# Tuning a minibinder against Colletotrichum cell wall mannoprotein 1

The target is cell wall mannoprotein 1 from Colletotrichum.

Target sequence: MKTYAVLLSFAALAFAQQPKPAPTPVPGDTPACSEAKILAGGIALNILVQQQEVNGLNAVIQSLQAKPPNPQQFQTAKSNLLSFVSDGIQIRQANQLIAPSGNGATQGLAVVANAQLGELQKVAGLTGNPQQDMPVTQSLMSDFNGGIKKNMENQQAVSEPPRSEDSLTMTRR

Starting minibinder: MTKAEEALRTFARLGKRLFRRMDENGEHPDDLAVKLLEEFVENREDPGAAEADEVIEMAEALLRRPR

A model of the two together, with the target as the first chain:
Amino acid sequence: MKTYAVLLSFAALAFAQQPKPAPTPVPGDTPACSEAKILAGGIALNILVQQQEVNGLNAVIQSLQAKPPNPQQFQTAKSNLLSFVSDGIQIRQANQLIAPSGNGATQGLAVVANAQLGELQKVAGLTGNPQQDMPVTQSLMSDFNGGIKKNMENQQAVSEPPRSEDSLTMTRR
Amino acid sequence: MTKAEEALRTFARLGKRLFRRMDENGEHPDDLAVKLLEEFVENREDPGAAEADEVIEMAEALLRRPR
């Protein structure tokens, strides 16, 4: 409903039925509410990719523990994990792009963005040497699980549309 | 291109890649995250919803798999 026709009654005088009033636009029809719904989908997609980052990290750990060592297994696992981290970054960037002004998830998306920079550097820095890499993989596991938790919080922060300006309690975000 | 179209094209491209990979590996997605994608579509008044439809169909097919 693009045109807000304030309830203009075209009163046809005397012998005509009153025209039905146009429906009042509801807040859910605004661009901000539509964008919040798109954002909720994008955050859900980021969580799914983050779960694949955990799975990809487990494949890296398995490759570091392979007996005998298998450098091709390691490079394949590292490359796959890098690709999911890259996908997560692109999804997060799109989430920030679509987030409506003042949306409750905005701060949490910035937290995800900062964490993803560290994740990319850590994954890119994996060498295939178990003594060097295993502590890094434990740090990465904590990072990916923390990222999932943060995006679940972001998902909650988006899922309730903003109330009108006359809401009982409005917290600034 | 609007911000919505740009975001939805990114989600469609990367979602297809993700779900194709999960299908190839016999993996099962997290039900909560996929339910949220379905709620996005079910509450659609969004002009870009058609670009997400394929991603949602792929997610639904994966959810029908036994774990």

All structures and binding effects described here come from a structure prediction model, not from laboratory measurements.

## Mutant 1: E27S and P29Y

In a binder loop, Glu27 hydrogen-bonds to target Gln52 and Pro29 grazes target Leu48. Changing both is predicted to impair binding, so the starting design remains the baseline. Neither Ser27 nor Tyr29 holds a contact, and serine is probably too short to replace the glutamate's bond.

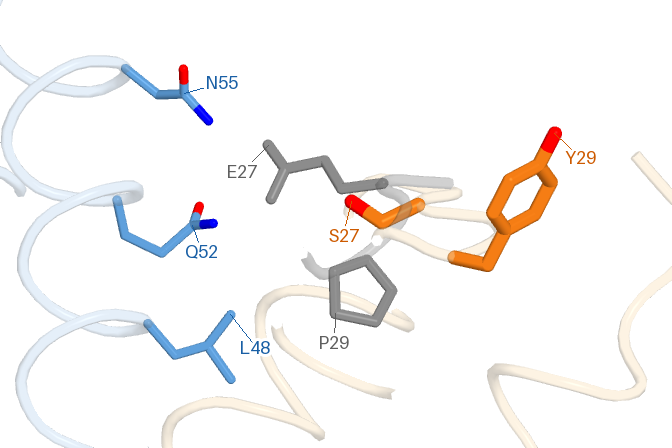
E27S and P29Y, with old side chains in gray, new ones in orange, and target Leu48, Gln52 and Asn55 in blue. In every panel, a dashed line is a polar contact in that particular model; the text follows the consensus of the predictions, so the two can differ.

## Mutant 2: F11Y and L18F

On the binder's first helix, Phe11 nestles among target Ile38, Gly42, Leu45, Ile91, Ala94 and Asn95, while Leu18 meets target Leu48, Val49 and Gln52. The calculation strongly disfavors this pair of changes.

Tyr11 hydrogen-bonds to Asn95 but leaves Ile91, Phe18 keeps the leucine's partners, and binder Arg17 loses its bond to target Ser83. The added bulk may unsettle the helix, though neither change can be blamed alone.

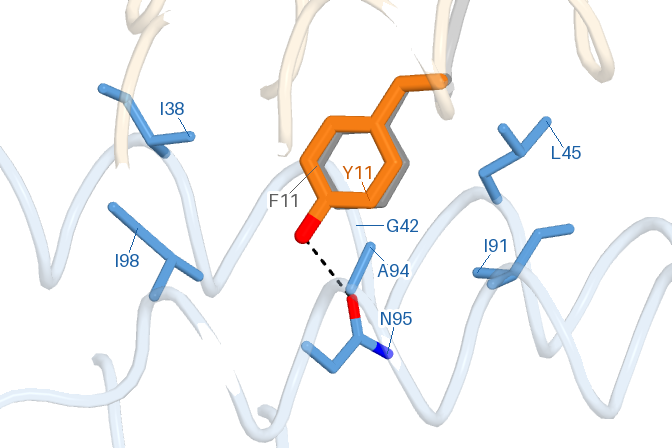
F11Y among target Ile38, Leu45, Ile91 and Asn95.

## Mutant 3: L18M and P47Q

Binder Leu18 rests on the target's Leu48 and Val49, whereas loop residue Pro47 has no lasting partner. By the model, this mutant is less likely to bind. The binder shifts, with Met18 keeping the same neighbors and Gln47 brushing target Ser34 and Ile38. These contacts offer no clear explanation.

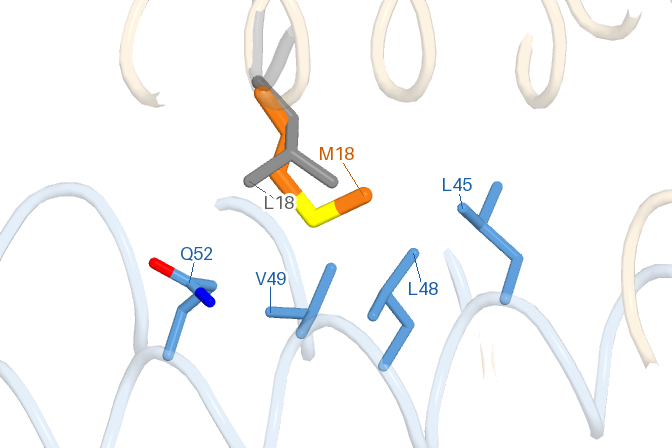
L18M near target Leu48, Val49 and Gln52, with the old binder overlaid on the new pose.

## Mutant 4: L18V

A shorter side chain replaces the binder leucine that spans target Leu48, Val49 and Gln52. Binding is predicted to suffer. Val18 touches target Val49 and Asp87 in a shifted pose, and binder Glu6 and Thr10 leave target Leu97 and Ala94. Valine may lack the reach to keep the helix seated as before.

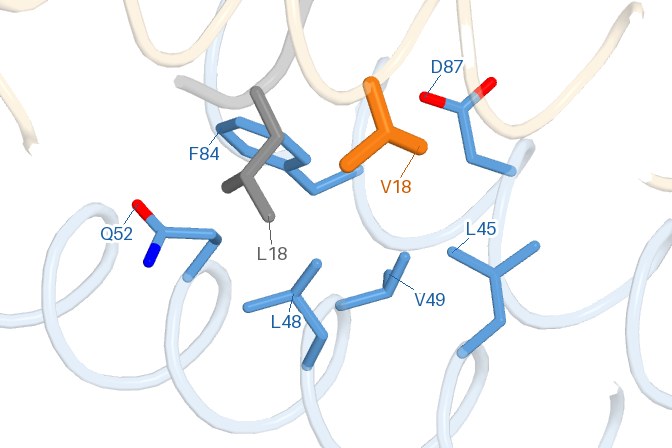
L18V with target Leu48, Val49, Gln52 and Asp87.

## Mutant 5: L18M

This time methionine is the only change, again at the binder position facing target Leu48, Val49 and Gln52. The calculation disfavors it. Those contacts survive, while binder Arg21 gains a salt bridge to target Asp87 and Arg17 loses target Ser83. Flexible methionine may simply fit less snugly than leucine.

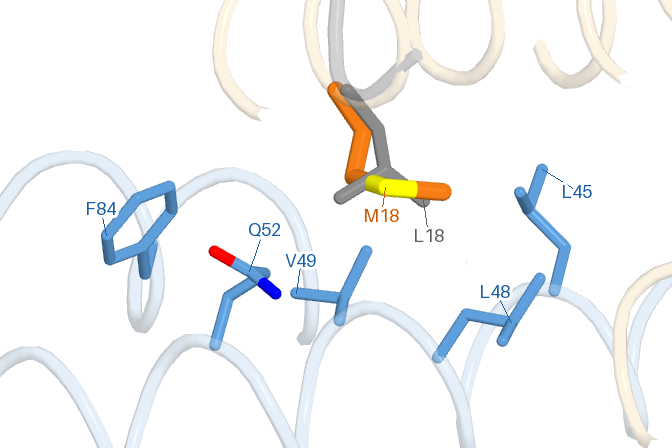
L18M beside target Leu48, Val49, Gln52 and Phe84.

## Mutant 6: K3H

Near the start of the binder's first helix, Lys3 leans on target Leu97. Histidine here is predicted to impair binding. The pose moves, yet His3 keeps that contact and adds a hydrogen bond to the Leu97 backbone, so the contacts leave the result unexplained.

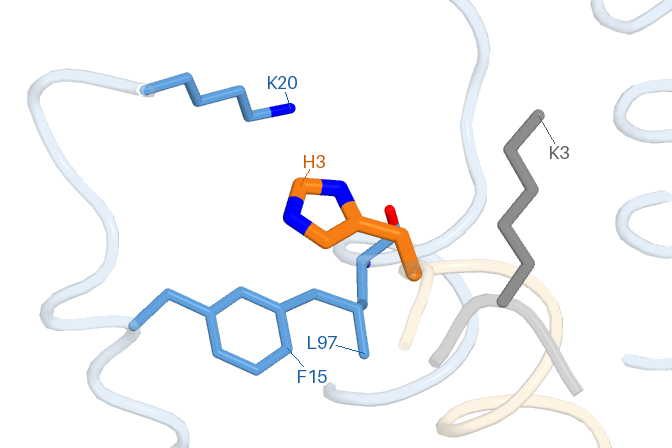
K3H near target Phe15, Lys20 and Leu97, with the old binder overlaid on the new pose.

## Mutant 7: L18R

This change puts a charge where binder Leu18 meets the target's nonpolar Leu48 and Val49. The model finds the mutant far less likely to bind.

Arg18 lies against target Val49 and Phe84 and forms a salt bridge with Asp87. However, the binder shifts, and its Arg17 and Glu27 lose their bonds to target Ser83 and Gln52. The new charge pair apparently cannot repay that disruption.

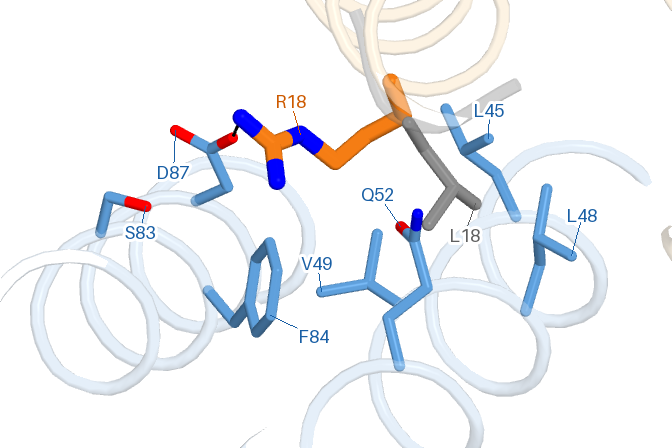
L18R with target Val49, Ser83, Phe84 and Asp87.

## Mutant 8: F11L

Leucine replaces the binder ring that bridges the target's Ile38 and Ile91 surfaces. The change is disfavored by the calculation. In the shifted pose, Leu11 retains only target Gly42, Leu45 and Ala94, suggesting that it is too small to fill this hydrophobic site.

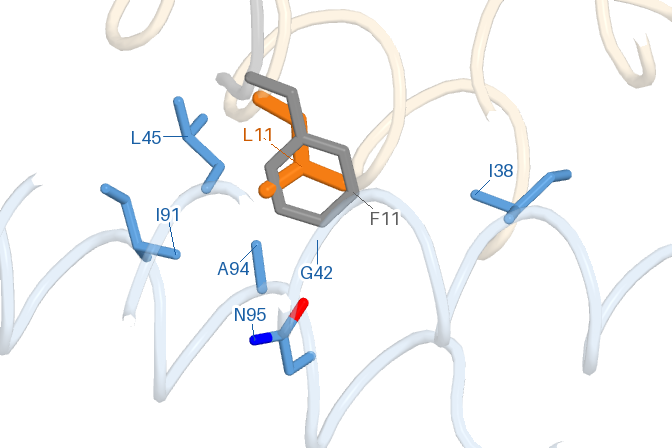
F11L among target Ile38, Gly42, Leu45, Ile91 and Ala94.

## Mutant 9: R13S and F19V

On the binder's first helix, Arg13 hydrogen-bonds to target Gln90 and Phe19 covers target Leu48. Shortening both is predicted to impair binding. The pose changes and neither replacement stays in contact, probably for lack of reach, though their separate costs are unknown.

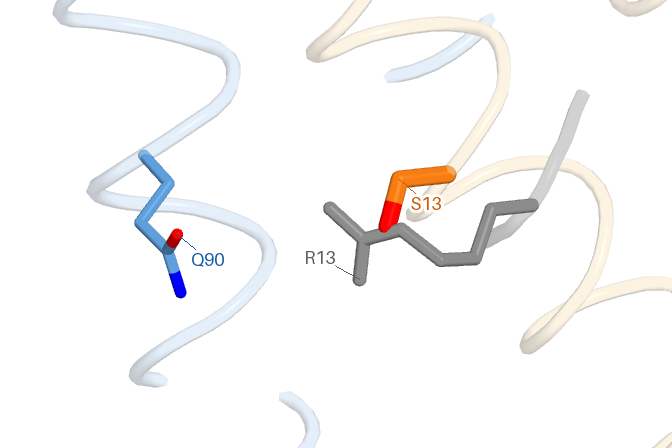
R13S beside target Gln90.

## Mutant 10: F11Y and D30L

Binder Phe11 occupies the site around target Leu45, and loop residue Asp30 hydrogen-bonds to target Gln51. Together these changes make binding less likely in the model.

The binder moves, with Tyr11 keeping the ring's contacts and bonding to target Asn95. Leu30 touches target Leu48 and Gln51, but its side chain cannot hydrogen-bond, which may contribute to the decline.

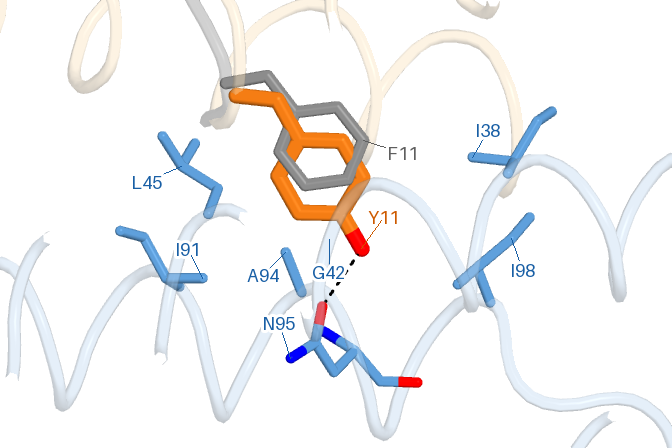
F11Y near target Leu45, Ile91 and Asn95, with the old binder overlaid on the new pose.

## Mutant 11: F11W and L36N

Binder Phe11 reaches from target Ile38 to Asn95, while Leu36, on the binder's second helix, touches target Gln155. The calculation disfavors the combination.

In a shifted pose, Trp11 bonds to the backbone of target Gly41 but abandons Ile38, Ile91, Ala94 and Asn95. Binder Asn36 only skims target Ala44 and Gln155. Tryptophan may be too large, although the polar change at position 36 could also matter.

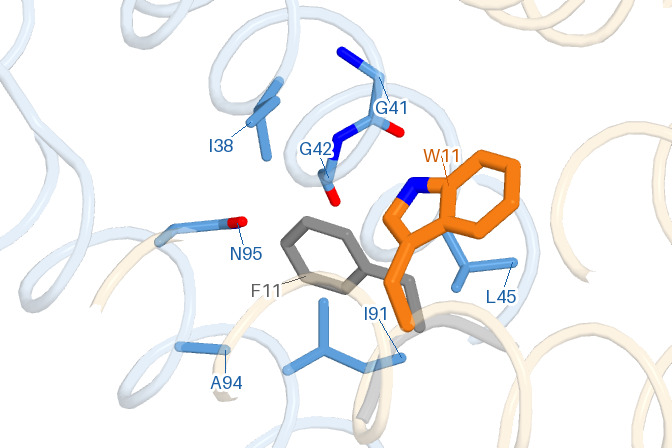
F11W with target Gly41, Gly42, Leu45 and Ile91.

## Mutant 12: D30Q

The binder's Asp30, bonded to target Gln51, becomes longer and neutral. This is predicted to impair binding severely. Gln30 finds no stable partner, the pose moves, and binder Phe19 leaves target Leu48. The short aspartate may help position the loop.

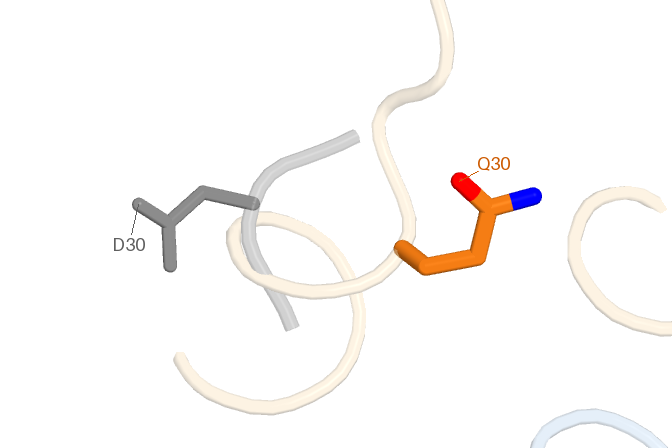
D30Q, with the old binder overlaid on the new pose.

## Mutant 13: A33G

On the binder's second helix, Ala33 sits against target Ala44 and Leu48. Removing its methyl group is predicted to improve binding, and A33G joins the baseline.

Gly33 only grazes Leu48, while binder Phe11 and Phe19 lose touch with target Asn95 and Leu48, respectively. Lost contacts do not explain a gain, and glycine usually destabilizes helices. The pose does shift, so the extra room may let the helix settle more comfortably.

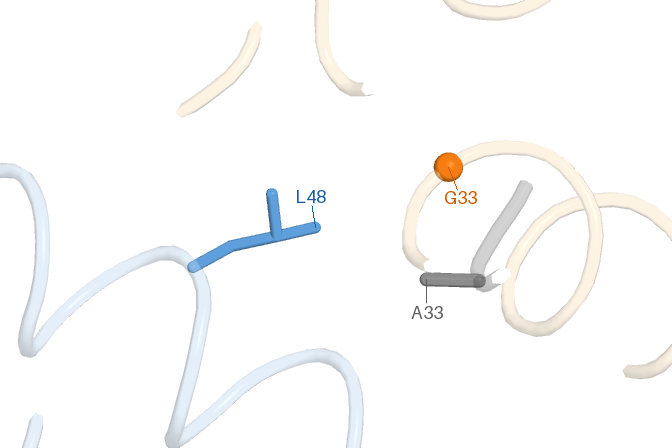
A33G beside target Leu48, with the old binder overlaid on the new pose.

## Mutant 14: L8Y and P29V

In the new baseline, first-helix Leu8 contacts target Ile38 and loop residue Pro29 brushes target Leu48. The mutant is much less likely to bind, by the model. Tyr8 keeps Ile38, Val29 holds no contact, and binder Glu27 loses a hydrogen bond to target Asn55. Removing proline may loosen the loop, but its effect is not isolated.

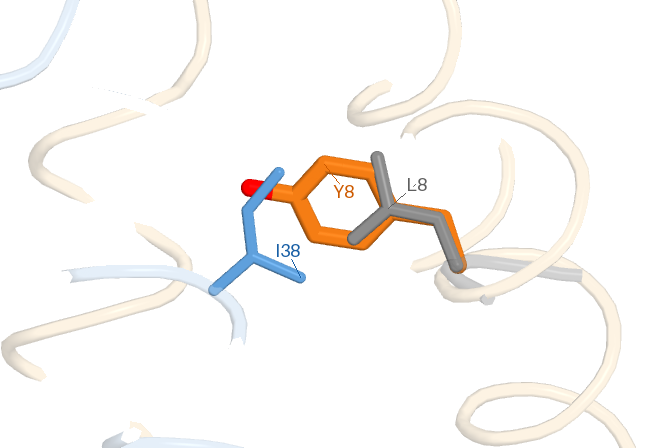
L8Y beside target Ile38.

## Mutant 15: L14N

Leu14, midway along the binder's first helix, lies against target Asp87, Gln90 and Ile91. The calculation disfavors asparagine here. Asn14 hydrogen-bonds to Asp87 and Gln90 in a shifted pose, while binder Arg13 loses its own bond to Gln90. The new bonds may not cover the cost of taking a polar group out of water.

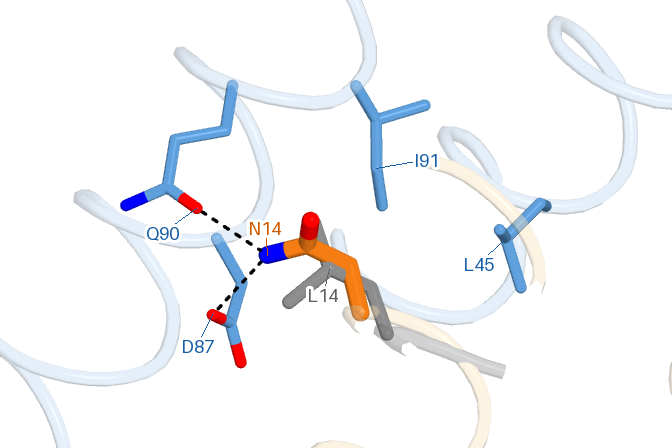
L14N among target Leu45, Asp87, Gln90 and Ile91.

## Mutant 16: M22Q and L36V

First-helix Met22 lightly touches target Gln52, and second-helix Leu36 now rests on target Gly41 and Leu45. These changes are predicted to impair binding greatly.

Gln22 holds no contact, and Val36 meets target Leu48 as the binder moves. Binder Glu27 loses its bonds to target Gln52 and Asn55, suggesting that the disturbance spreads to the loop.

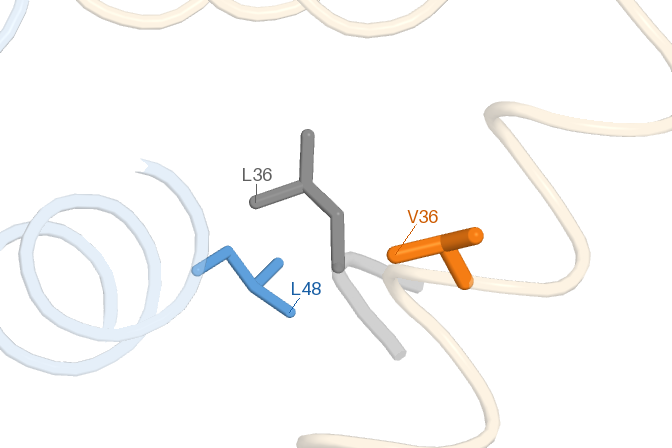
L36V beside target Leu48, with the old binder overlaid on the new pose.

## Mutant 17: R44V

Arg44, late in the binder's second helix, has no persistent target contact. Valine there is strongly disfavored by the calculation. It skims target Lys37 and Ile38, while binder Leu32 loses target Ala44, Ile47 and Leu48. The helix may be gaining contact at one end at the expense of the other.

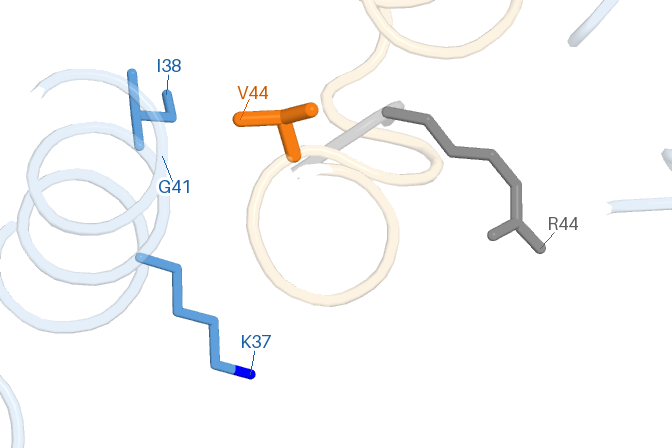
R44V near target Lys37, Ile38 and Gly41, with the old binder overlaid on the new pose.

## Mutant 18: F11Y and R44L

In the baseline, binder Phe11 touches target Ile38, Gly42, Leu45 and Ala94, and binder Arg44 remains unengaged. The calculation favors this mutant, and both changes are kept.

The pose shifts, with Tyr11 adding target Ile91 and a hydrogen bond to Asn95, and Leu44 settling on target Gly41. Binder Phe19 engages target Leu45 and Leu48, and Asp30 bonds to target Gln51. Leucine plausibly suits the exposed surface at a glycine, but neither change earns the credit alone, especially since F11Y also appears in disfavored mutants.

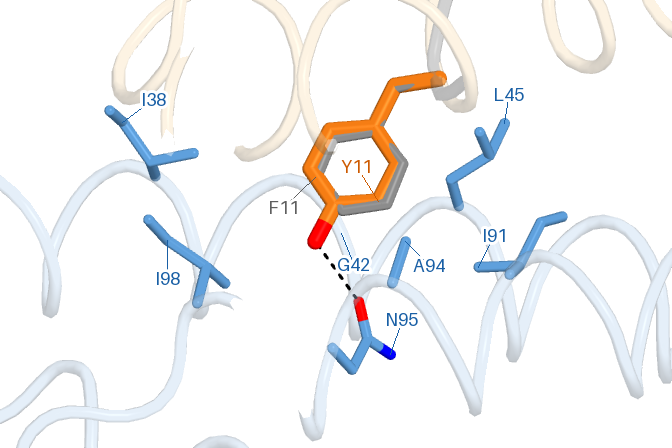
F11Y among target Ile38, Leu45, Ile91, Ala94 and Asn95.

## What this target wants from a binder

The best design is mutant 18, carrying F11Y, A33G and R44L. By the model, it is far more likely to bind than the starting design, and its interface is predicted with confidence.

Final minibinder: MTKAEEALRTYARLGKRLFRRMDENGEHPDDLGVKLLEEFVENLEDPGAAEADEVIEMAEALLRRPR

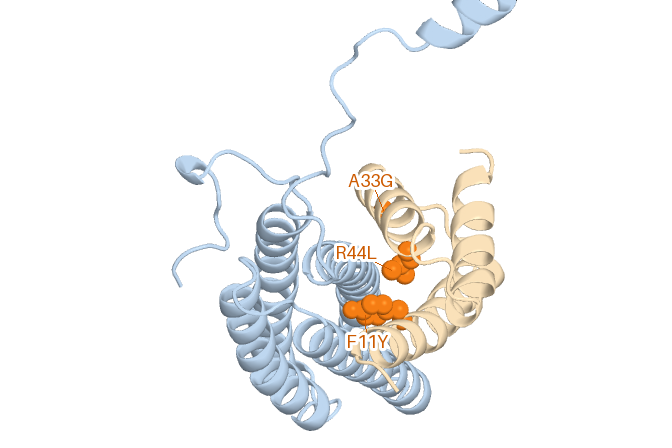
The final complex, with the target in pale blue, the binder in pale orange, and side chains that differ from the start as orange spheres.

The predictions favor a largely hydrophobic stripe along the binder's first helix. Position 11 suits phenylalanine or, in the final combination, tyrosine, reaching between target Ile38, Leu45 and Ile91. Leucine is preferred at 14, by target Ile91, and at 18, by target Leu48, with Phe19 alongside.

Polar contacts border this stripe: binder Arg13, Arg17 and Arg21 pair with target Gln90, Asp87 and Asn80, and binder Glu27 and Asp30 with target Gln52 and Gln51. On the second helix, the predictions favor glycine at 33, keeping leucine at 36, and leucine at 44 together with Tyr11.

They argue against valine at 44, a smaller side chain at 11, disturbing the loop's hydrogen bonds, and replacing the central leucines with polar or charged residues, even when that creates a new hydrogen bond or salt bridge.